Scientist: The target is an Imm74 family immunity protein from Amycolatopsis: MISIPSRGRLDLELNGRTIRLQGEGFRQGPVDFVVSGAQIHHWNDGAEVTDDERKAILDHLFTCAAEKGLNIEID

The starting antibody Fv, with heavy (HC) and light (LC) chains each numbered sequentially, is: VH: QVQLQETGGGLVQPGGSMKISCVTSGFTLSKYAMSWVRQSPGKGLEWVAEILSKRNRYTTYYAPSVKGRFTVSRDDSQNMVYLQMNNLRAEDTGIYYCAQVSRIDDAFAYWGQGTTVTVSS VL: DIVLTQTPLTLPVSPGQRATISCRASQSLLQYGEDALNWYQQKPGQPPKLLVHAASNLASGVPARFSGSGSGTDFTLTIHPVEPEDFATYYCQQDLEPPYTFGGGTKLEIK

The predicted pose of the binder on its target:
């Protein structure tokens, strides 16, 4: 599941875990949200994101974005 | 401190052309969308054109009243935003403001003092 | 195009009183959990100045006597207490989608 609750936040649910990604959302233009890059460090529960989990998060992000017709970039 | 200064206004005949400029300082222009907003005597405020940030590929938008006649552009390396106005009409008369669009919520966070464009025979 | 209708056109008040200015949008301005509605103050000979963004967030340096409220289609700017420097024209504006549009303005006048 993916949602953009505000212009600086993107929420993602993966396998029952949640993470709030930081970034910049746009109302207009070809880019809908830019995620603040490889600085994805903690799940919402505070646990550290592993390298394998980071890859899974990014893969899931682009899958959910495609399903919703959102153009997402990683900064 | 964010500063915006419009220049290049003046008197022009109907059907004429004019280019106005906005000199920016105090922020990294390439990170911001920029808008032109005009105000005429007896009218309120009217958004005219917007050019998006570098991240948003400098995409442009125009009010229906000016689309096809006006072109917004920018030169981020020189801290400049431009508005080319062609086939000018009496209803284009007004004060033209340059505005910095907020990255947080697209509000017009900072405005210049404006430059007056008068379209008259 | 999104039409913004401001009422009243002119609002006479005395310093110390409450001023309430309304803005109604022709469609909902709510997107991503935030309302795309801004308020500006303009004094004669000056550019507009941002007061409120996203319906209720005060811009930097704006006194706490200003507040924005509302959601969806109905929005309010409130000034309490009104100070002598607040006599000006107030505009609402939507930033949801181009063409971005402004309300017609409300002139706050000394009673």

Colleague: All structures and binding outcomes here are computed predictions, not measurements.

Scientist: HC Thr59 grazes target Pro30, and LC Tyr32 rests against target Ile4. Quick check on HC p.Thr59Ala / LC p.Tyr32Thr: predicted gain, loss, or wash?

Colleague: A large loss, with no reliable binding pose. Threonine may be too short to cover target Ile4 as the aromatic ring does, though either edit could be responsible. The starting design remains our template.

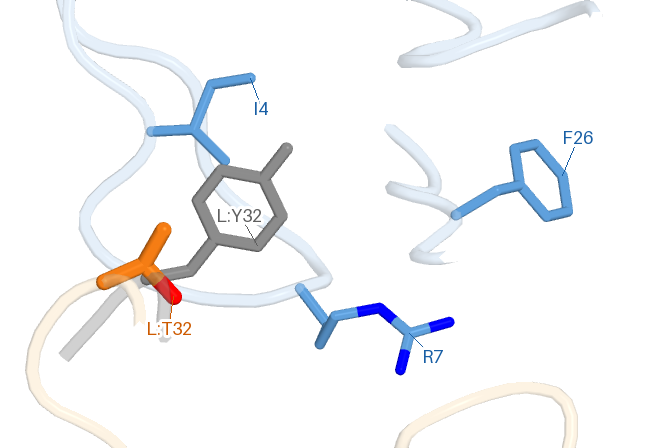
LC p.Tyr32Thr is overlaid on the template's pose near target Ile4, Arg7 and Phe26, with the old side chain gray, the new one orange and target residues blue. These views use one predicted model apiece and draw its polar contacts as dashes; the discussion ignores those that don't recur across predictions.

Scientist: HC Ile104 brushes target Arg7, HC Asp105 makes a backbone hydrogen bond to target Arg27, and LC Glu97 skims target Gln28. True or false: HC p.Ile104Asp / HC p.Asp105Ser / LC p.Glu97Gln would outperform the template in predicted binding.

Colleague: False, it would fall far short. The modelled complex is too uncertain for its contacts to explain why.

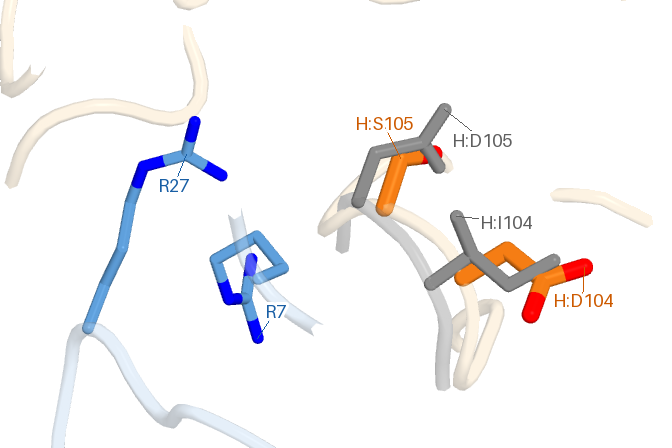
HC p.Ile104Asp / HC p.Asp105Ser is overlaid on the template's pose beside target Arg7 and Arg27.

Scientist: LC Tyr32 contacts target Ile4, and LC Asp95 forms a salt bridge with target Arg27. Is the target predicted to be bound less tightly after LC p.Tyr32Met / LC p.Asp95Asn?

Colleague: Yes, much less tightly, and no dependable pose emerges. Both replacements of LC Tyr32 accompany losses, so its ring may matter, but neither comes alone.

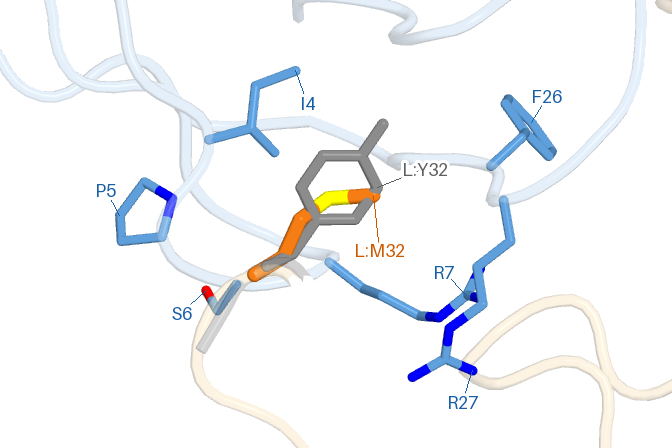
LC p.Tyr32Met is shown with target Ile4, Pro5, Ser6 and Arg7.

Scientist: HC Asn56 lies against target Phe26 and Pro30 and hydrogen-bonds to the target Val31 backbone. LC Ala36 just reaches target Arg27. HC p.Asn56Phe / LC p.Ala36Glu: gain, loss, or wash?

Colleague: A large predicted loss, with the placement unresolved. Phenylalanine's side chain cannot make that hydrogen bond, which may contribute, as might crowding from the larger glutamate.

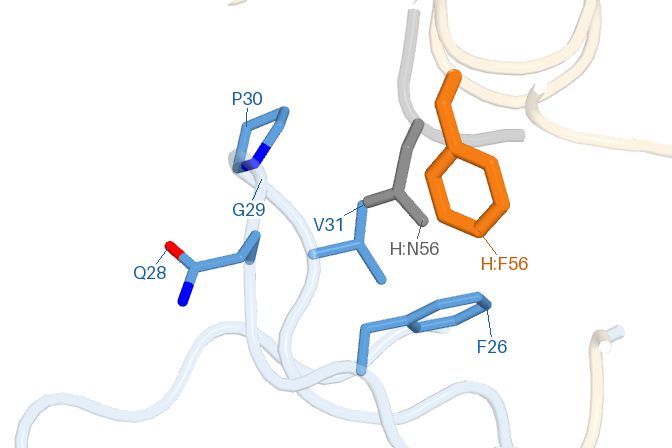
HC p.Asn56Phe is overlaid on the template's pose near target Phe26, Pro30 and Val31.

Scientist: HC Arg55 leans on target Phe26 and Val34 and forms salt bridges with target Glu73 and Asp75. LC Glu34 lightly contacts target Ser6, Arg7 and Arg27. True or false: HC p.Arg55Lys / LC p.Glu34Val would beat the template.

Colleague: False, predicted binding is far weaker, without a trustworthy pose. Lysine keeps the charge but may span the acids less well than arginine's broad guanidinium group. Valine also removes a negative charge near the target's arginines.

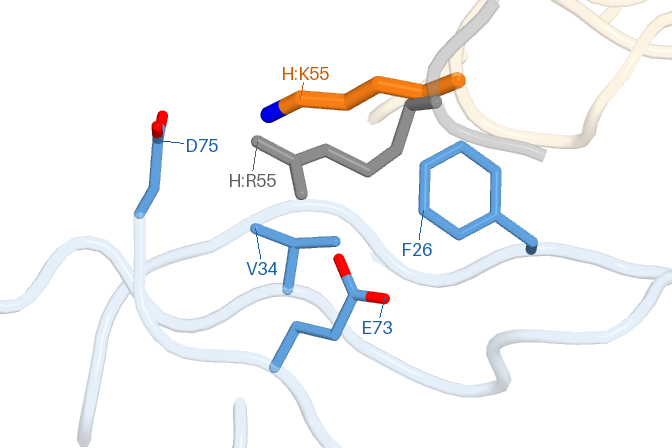
HC p.Arg55Lys is shown with target Phe26, Val34, Glu73 and Asp75.

Scientist: LC Gln31 and the HC Asp105 backbone both hydrogen-bond to target Arg27, while LC Tyr100 grazes target Gln28. Should we expect looser binding after HC p.Asp105Ser / LC p.Gln31Asn / LC p.Tyr100Phe?

Colleague: Yes, far looser. The changes are chemically modest, and with no credible arrangement to inspect, the cause is unclear.

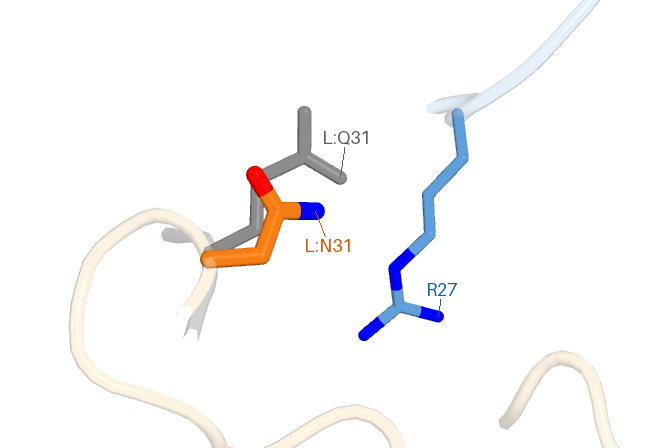
LC p.Gln31Asn is overlaid on the template's pose beside target Arg27.

Scientist: HC Thr59 has marginal contact with target Pro30, and LC Gln31 lies along target Arg27 as it hydrogen-bonds. Is HC p.Thr59Ile / LC p.Gln31Trp a gain, loss, or wash?

Colleague: A large predicted loss, again with no settled pose. Bulky tryptophan may fit poorly where an amide meets target Arg27, though the isoleucine could also be at fault.

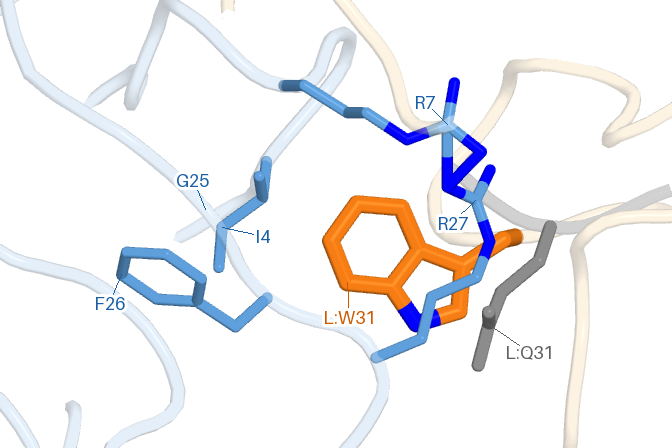
LC p.Gln31Trp is shown with target Ile4, Arg7, Phe26 and Arg27.

Scientist: HC Asn56 meets target Phe26, Pro30 and the Val31 backbone, and LC Gln31 holds target Arg27. True or false: HC p.Asn56Gln / LC p.Gln31Asn would outperform the template.

Colleague: True, it is predicted to bind better and becomes the template. HC Gln56 keeps the backbone hydrogen bond and now nestles against target Gly29 and Val31 as well as Phe26 and Pro30. LC Asn31 keeps its hydrogen bond to target Arg27 but loses the packing, and HC Asp105 loses its bond to that arginine. Glutamine's extra methylene plausibly improves the fit while preserving the amide, but neither edit is tested alone.

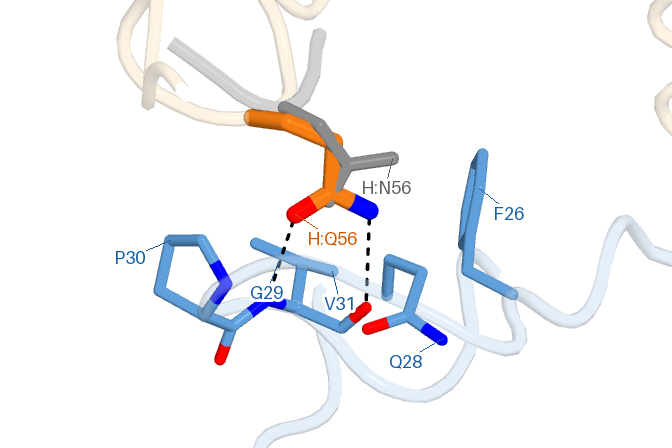
HC p.Asn56Gln is shown with target Phe26, Gly29, Pro30 and Val31.

Scientist: LC Gly33 has no consistent target contact, LC Asp95 pairs with target Arg27, and LC Tyr100 skims target Gln28. Will the target be bound less tightly after LC p.Gly33Asn / LC p.Asp95Ser / LC p.Tyr100Phe?

Colleague: No, more tightly in the prediction, and this variant becomes the template. LC Ser95 hardly reaches target Arg27, but LC Glu34 takes over the salt bridge and the HC Asp105 backbone bond returns. LC Phe100 sits against target Gln28, while LC Asn33 makes no lasting contact. Shedding the hydroxyl may let the ring settle closer while the arginine changes partners, though no single edit can be credited.

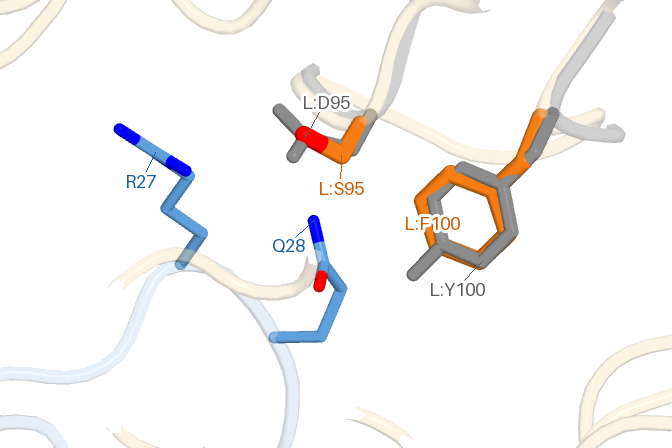
LC p.Asp95Ser / LC p.Tyr100Phe is shown with target Arg27 and Gln28.

Scientist: HC Ser102 has no regular target partner, and the HC Asp105 backbone bonds to target Arg27. Quick check on HC p.Ser102Ala / HC p.Asp105Ser: gain, loss, or wash?

Colleague: A predicted wash, so the template stays. HC Ala102 is likewise unengaged, and HC Ser105 only brushes target Arg7 and Arg27. That acid and its backbone bond seem dispensable here.

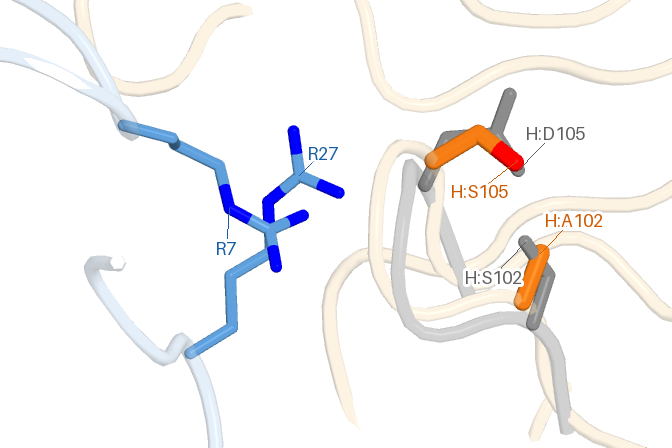
HC p.Ser102Ala / HC p.Asp105Ser is shown with target Arg7 and Arg27.

Scientist: HC Arg57 rests on target Pro30 and pairs with target Glu73. HC Asp105 has its backbone bond to target Arg27, and HC Asp106 bridges target Arg7 and Arg27. True or false: HC p.Arg57Asp / HC p.Asp105Asn / HC p.Asp106Gly would beat the template.

Colleague: False, it is predicted to do far worse and cannot be placed reliably. An acid facing target Glu73 probably repels it, and glycine offers the target's arginines no countercharge.

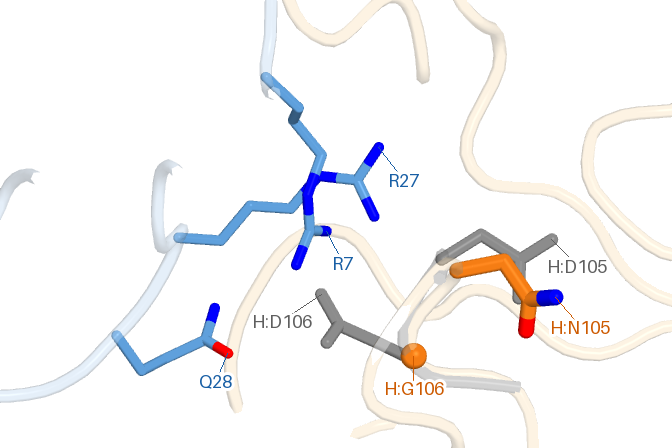
HC p.Asp105Asn / HC p.Asp106Gly is overlaid on the template's pose near target Arg7, Arg27 and Gln28.

Scientist: HC Arg55 engages target Val34, Glu73 and Asp75, HC Asp106 pairs with target Arg7 and Arg27, and LC Glu97 grazes target Gln28. Is weaker binding expected after HC p.Arg55Leu / HC p.Asp106His / LC p.Glu97Ile?

Colleague: Yes, much weaker. HC Leu55 lies against target Phe26 and Val34, and HC His106 against target Gln28, which LC Ile97 only skims. Packing is lost between HC Gln56 and target Phe26, and between LC Pro98 and target Gln28. Target Arg7 gains a backbone bond from HC Ile104 and a salt bridge with LC Glu34, apparently too little to replace the bridges lost at HC 55 and 106.

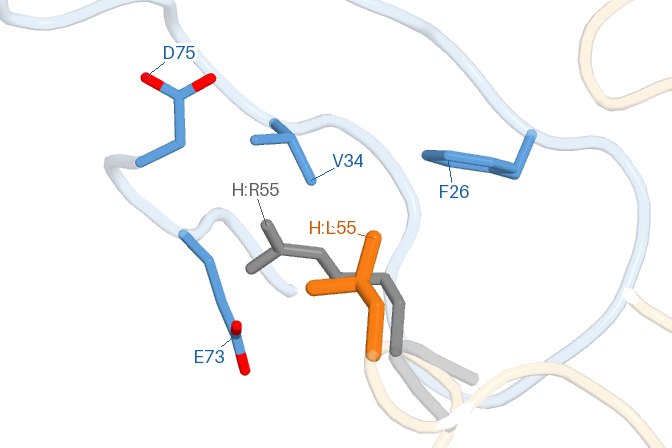
HC p.Arg55Leu is shown with target Phe26, Val34, Glu73 and Asp75.

Scientist: HC Arg55 bridges target Glu73 and Asp75, while target Arg27 has a backbone bond from HC Asp105 and faint contact with LC Ser95. HC p.Arg55Tyr / HC p.Asp105Arg / LC p.Ser95Asn: gain, loss, or wash?

Colleague: A large predicted loss, with no convincing pose. Likely reasons are that tyrosine cannot balance the target's acids and that the new arginine brings positive charge near target Arg27.

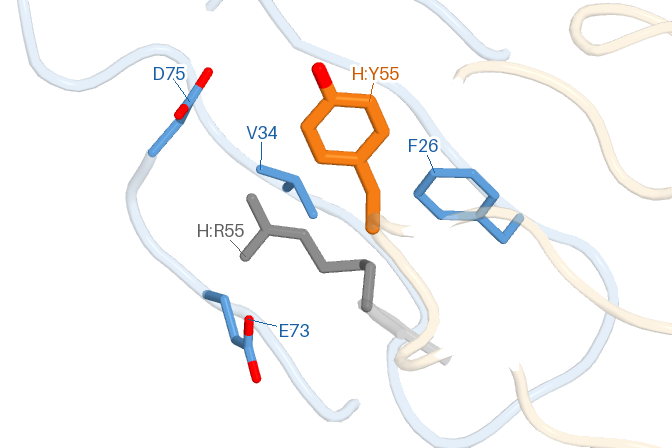
HC p.Arg55Tyr is shown with target Phe26, Val34, Glu73 and Asp75.

Scientist: HC Ile104 still brushes target Arg7, HC Asp105 bonds to target Arg27, and LC Glu97 skims target Gln28. True or false: HC p.Ile104Asp / HC p.Asp105Ser / LC p.Glu97Gln, made on the present template, would outperform it.

Colleague: False, the two would roughly tie in predicted binding, so the template stays. The backbones of HC Asp104 and HC Arg103 gain hydrogen bonds to target Arg7, HC Ser105 keeps the one to target Arg27, and LC Gln97 remains peripheral. These same edits cost the starting design heavily, which suggests this template is more tolerant.

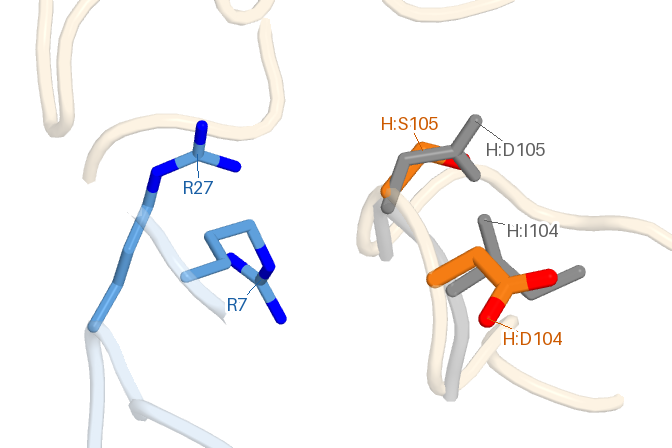
HC p.Ile104Asp / HC p.Asp105Ser is shown with target Arg7 and Arg27.

Scientist: HC Ile104 and HC Asp105 have those same contacts with target Arg7 and Arg27, and LC Ser56 has no steady partner. Will binding be less tight after HC p.Ile104Asp / HC p.Asp105Ser / LC p.Ser56Thr?

Colleague: No, about equally tight by prediction, and the template is kept. The same backbone bonds form, and LC Thr56 stays unengaged. LC Tyr32 also leans on target Phe26 and hydrogen-bonds to its backbone. Added hydrogen bonds may merely repay the cost of displacing water.

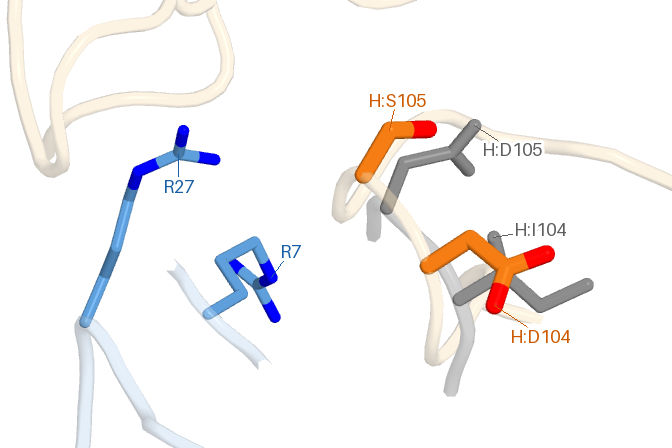
Target Arg7 and Arg27 are drawn beside HC p.Ile104Asp / HC p.Asp105Ser.

Scientist: HC Gln56 hugs the target loop and bonds to its Val31 backbone, LC Asn31 hydrogen-bonds to target Arg27, and LC Glu97 grazes target Gln28. Quick check on HC p.Gln56His / LC p.Asn31Glu / LC p.Glu97His: gain, loss, or wash?

Colleague: A large predicted loss. HC His56 keeps the packing but lacks the hydrogen bond, and LC His97 stays marginal. HC Arg57 loses its bridge to target Glu73, and LC Pro98 its packing against target Gln28. These losses seem to outweigh a new salt bridge from LC Glu31 to target Arg27 and renewed contact between HC Arg55 and target Phe26.

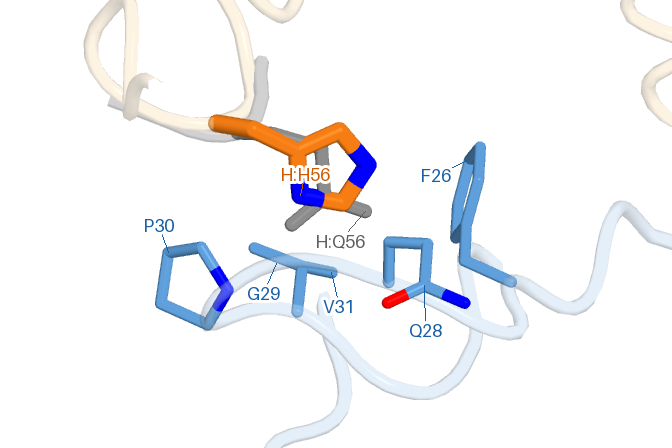
HC p.Gln56His is shown with target Phe26, Gly29, Pro30 and Val31.

Scientist: Which design is best overall?

Colleague: The one carrying HC p.Asn56Gln / LC p.Gln31Asn / LC p.Gly33Asn / LC p.Asp95Ser / LC p.Tyr100Phe. It is predicted to bind far better than the start, with moderate confidence in its interface. Its sequence is: VH: QVQLQETGGGLVQPGGSMKISCVTSGFTLSKYAMSWVRQSPGKGLEWVAEILSKRQRYTTYYAPSVKGRFTVSRDDSQNMVYLQMNNLRAEDTGIYYCAQVSRIDDAFAYWGQGTTVTVSS VL: DIVLTQTPLTLPVSPGQRATISCRASQSLLNYNEDALNWYQQKPGQPPKLLVHAASNLASGVPARFSGSGSGTDFTLTIHPVEPEDFATYYCQQSLEPPFTFGGGTKLEIK

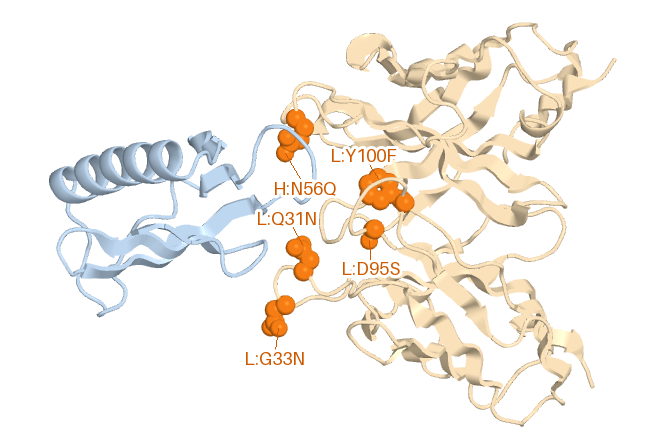
The whole final complex shows the target in pale blue, the binder in pale orange and side chains that differ from the start as orange spheres.

Scientist: So what does this target want from a binder?

Colleague: The predictions favor matched charges. Arginines at HC 55 and 57 meet the target's Glu73 and Asp75 patch, and HC Arg103 meets target Glu24. Target Arg7 and Arg27 pair with an acid at HC 106, and the latter also takes LC Glu34 and a small amide at LC 31.

They also favor a close fit along the target's loops. Glutamine at HC 56 combines packing with a bond to the target Val31 backbone. HC Leu52, HC Tyr61, LC Pro98 and LC Phe100 surround target Gln28, which bonds to the LC Leu96 backbone, and the LC Tyr32 ring covers target Ile4, Ser6 and Arg7.

They disfavor variants that replace HC Arg55, Arg57 or Asp106, put rings at HC 56 or LC 31, or remove the ring at LC 32, although each of those changes comes with other edits. HC 102, 104 and 105 accept some substitutions in the improved design, without predicted gain.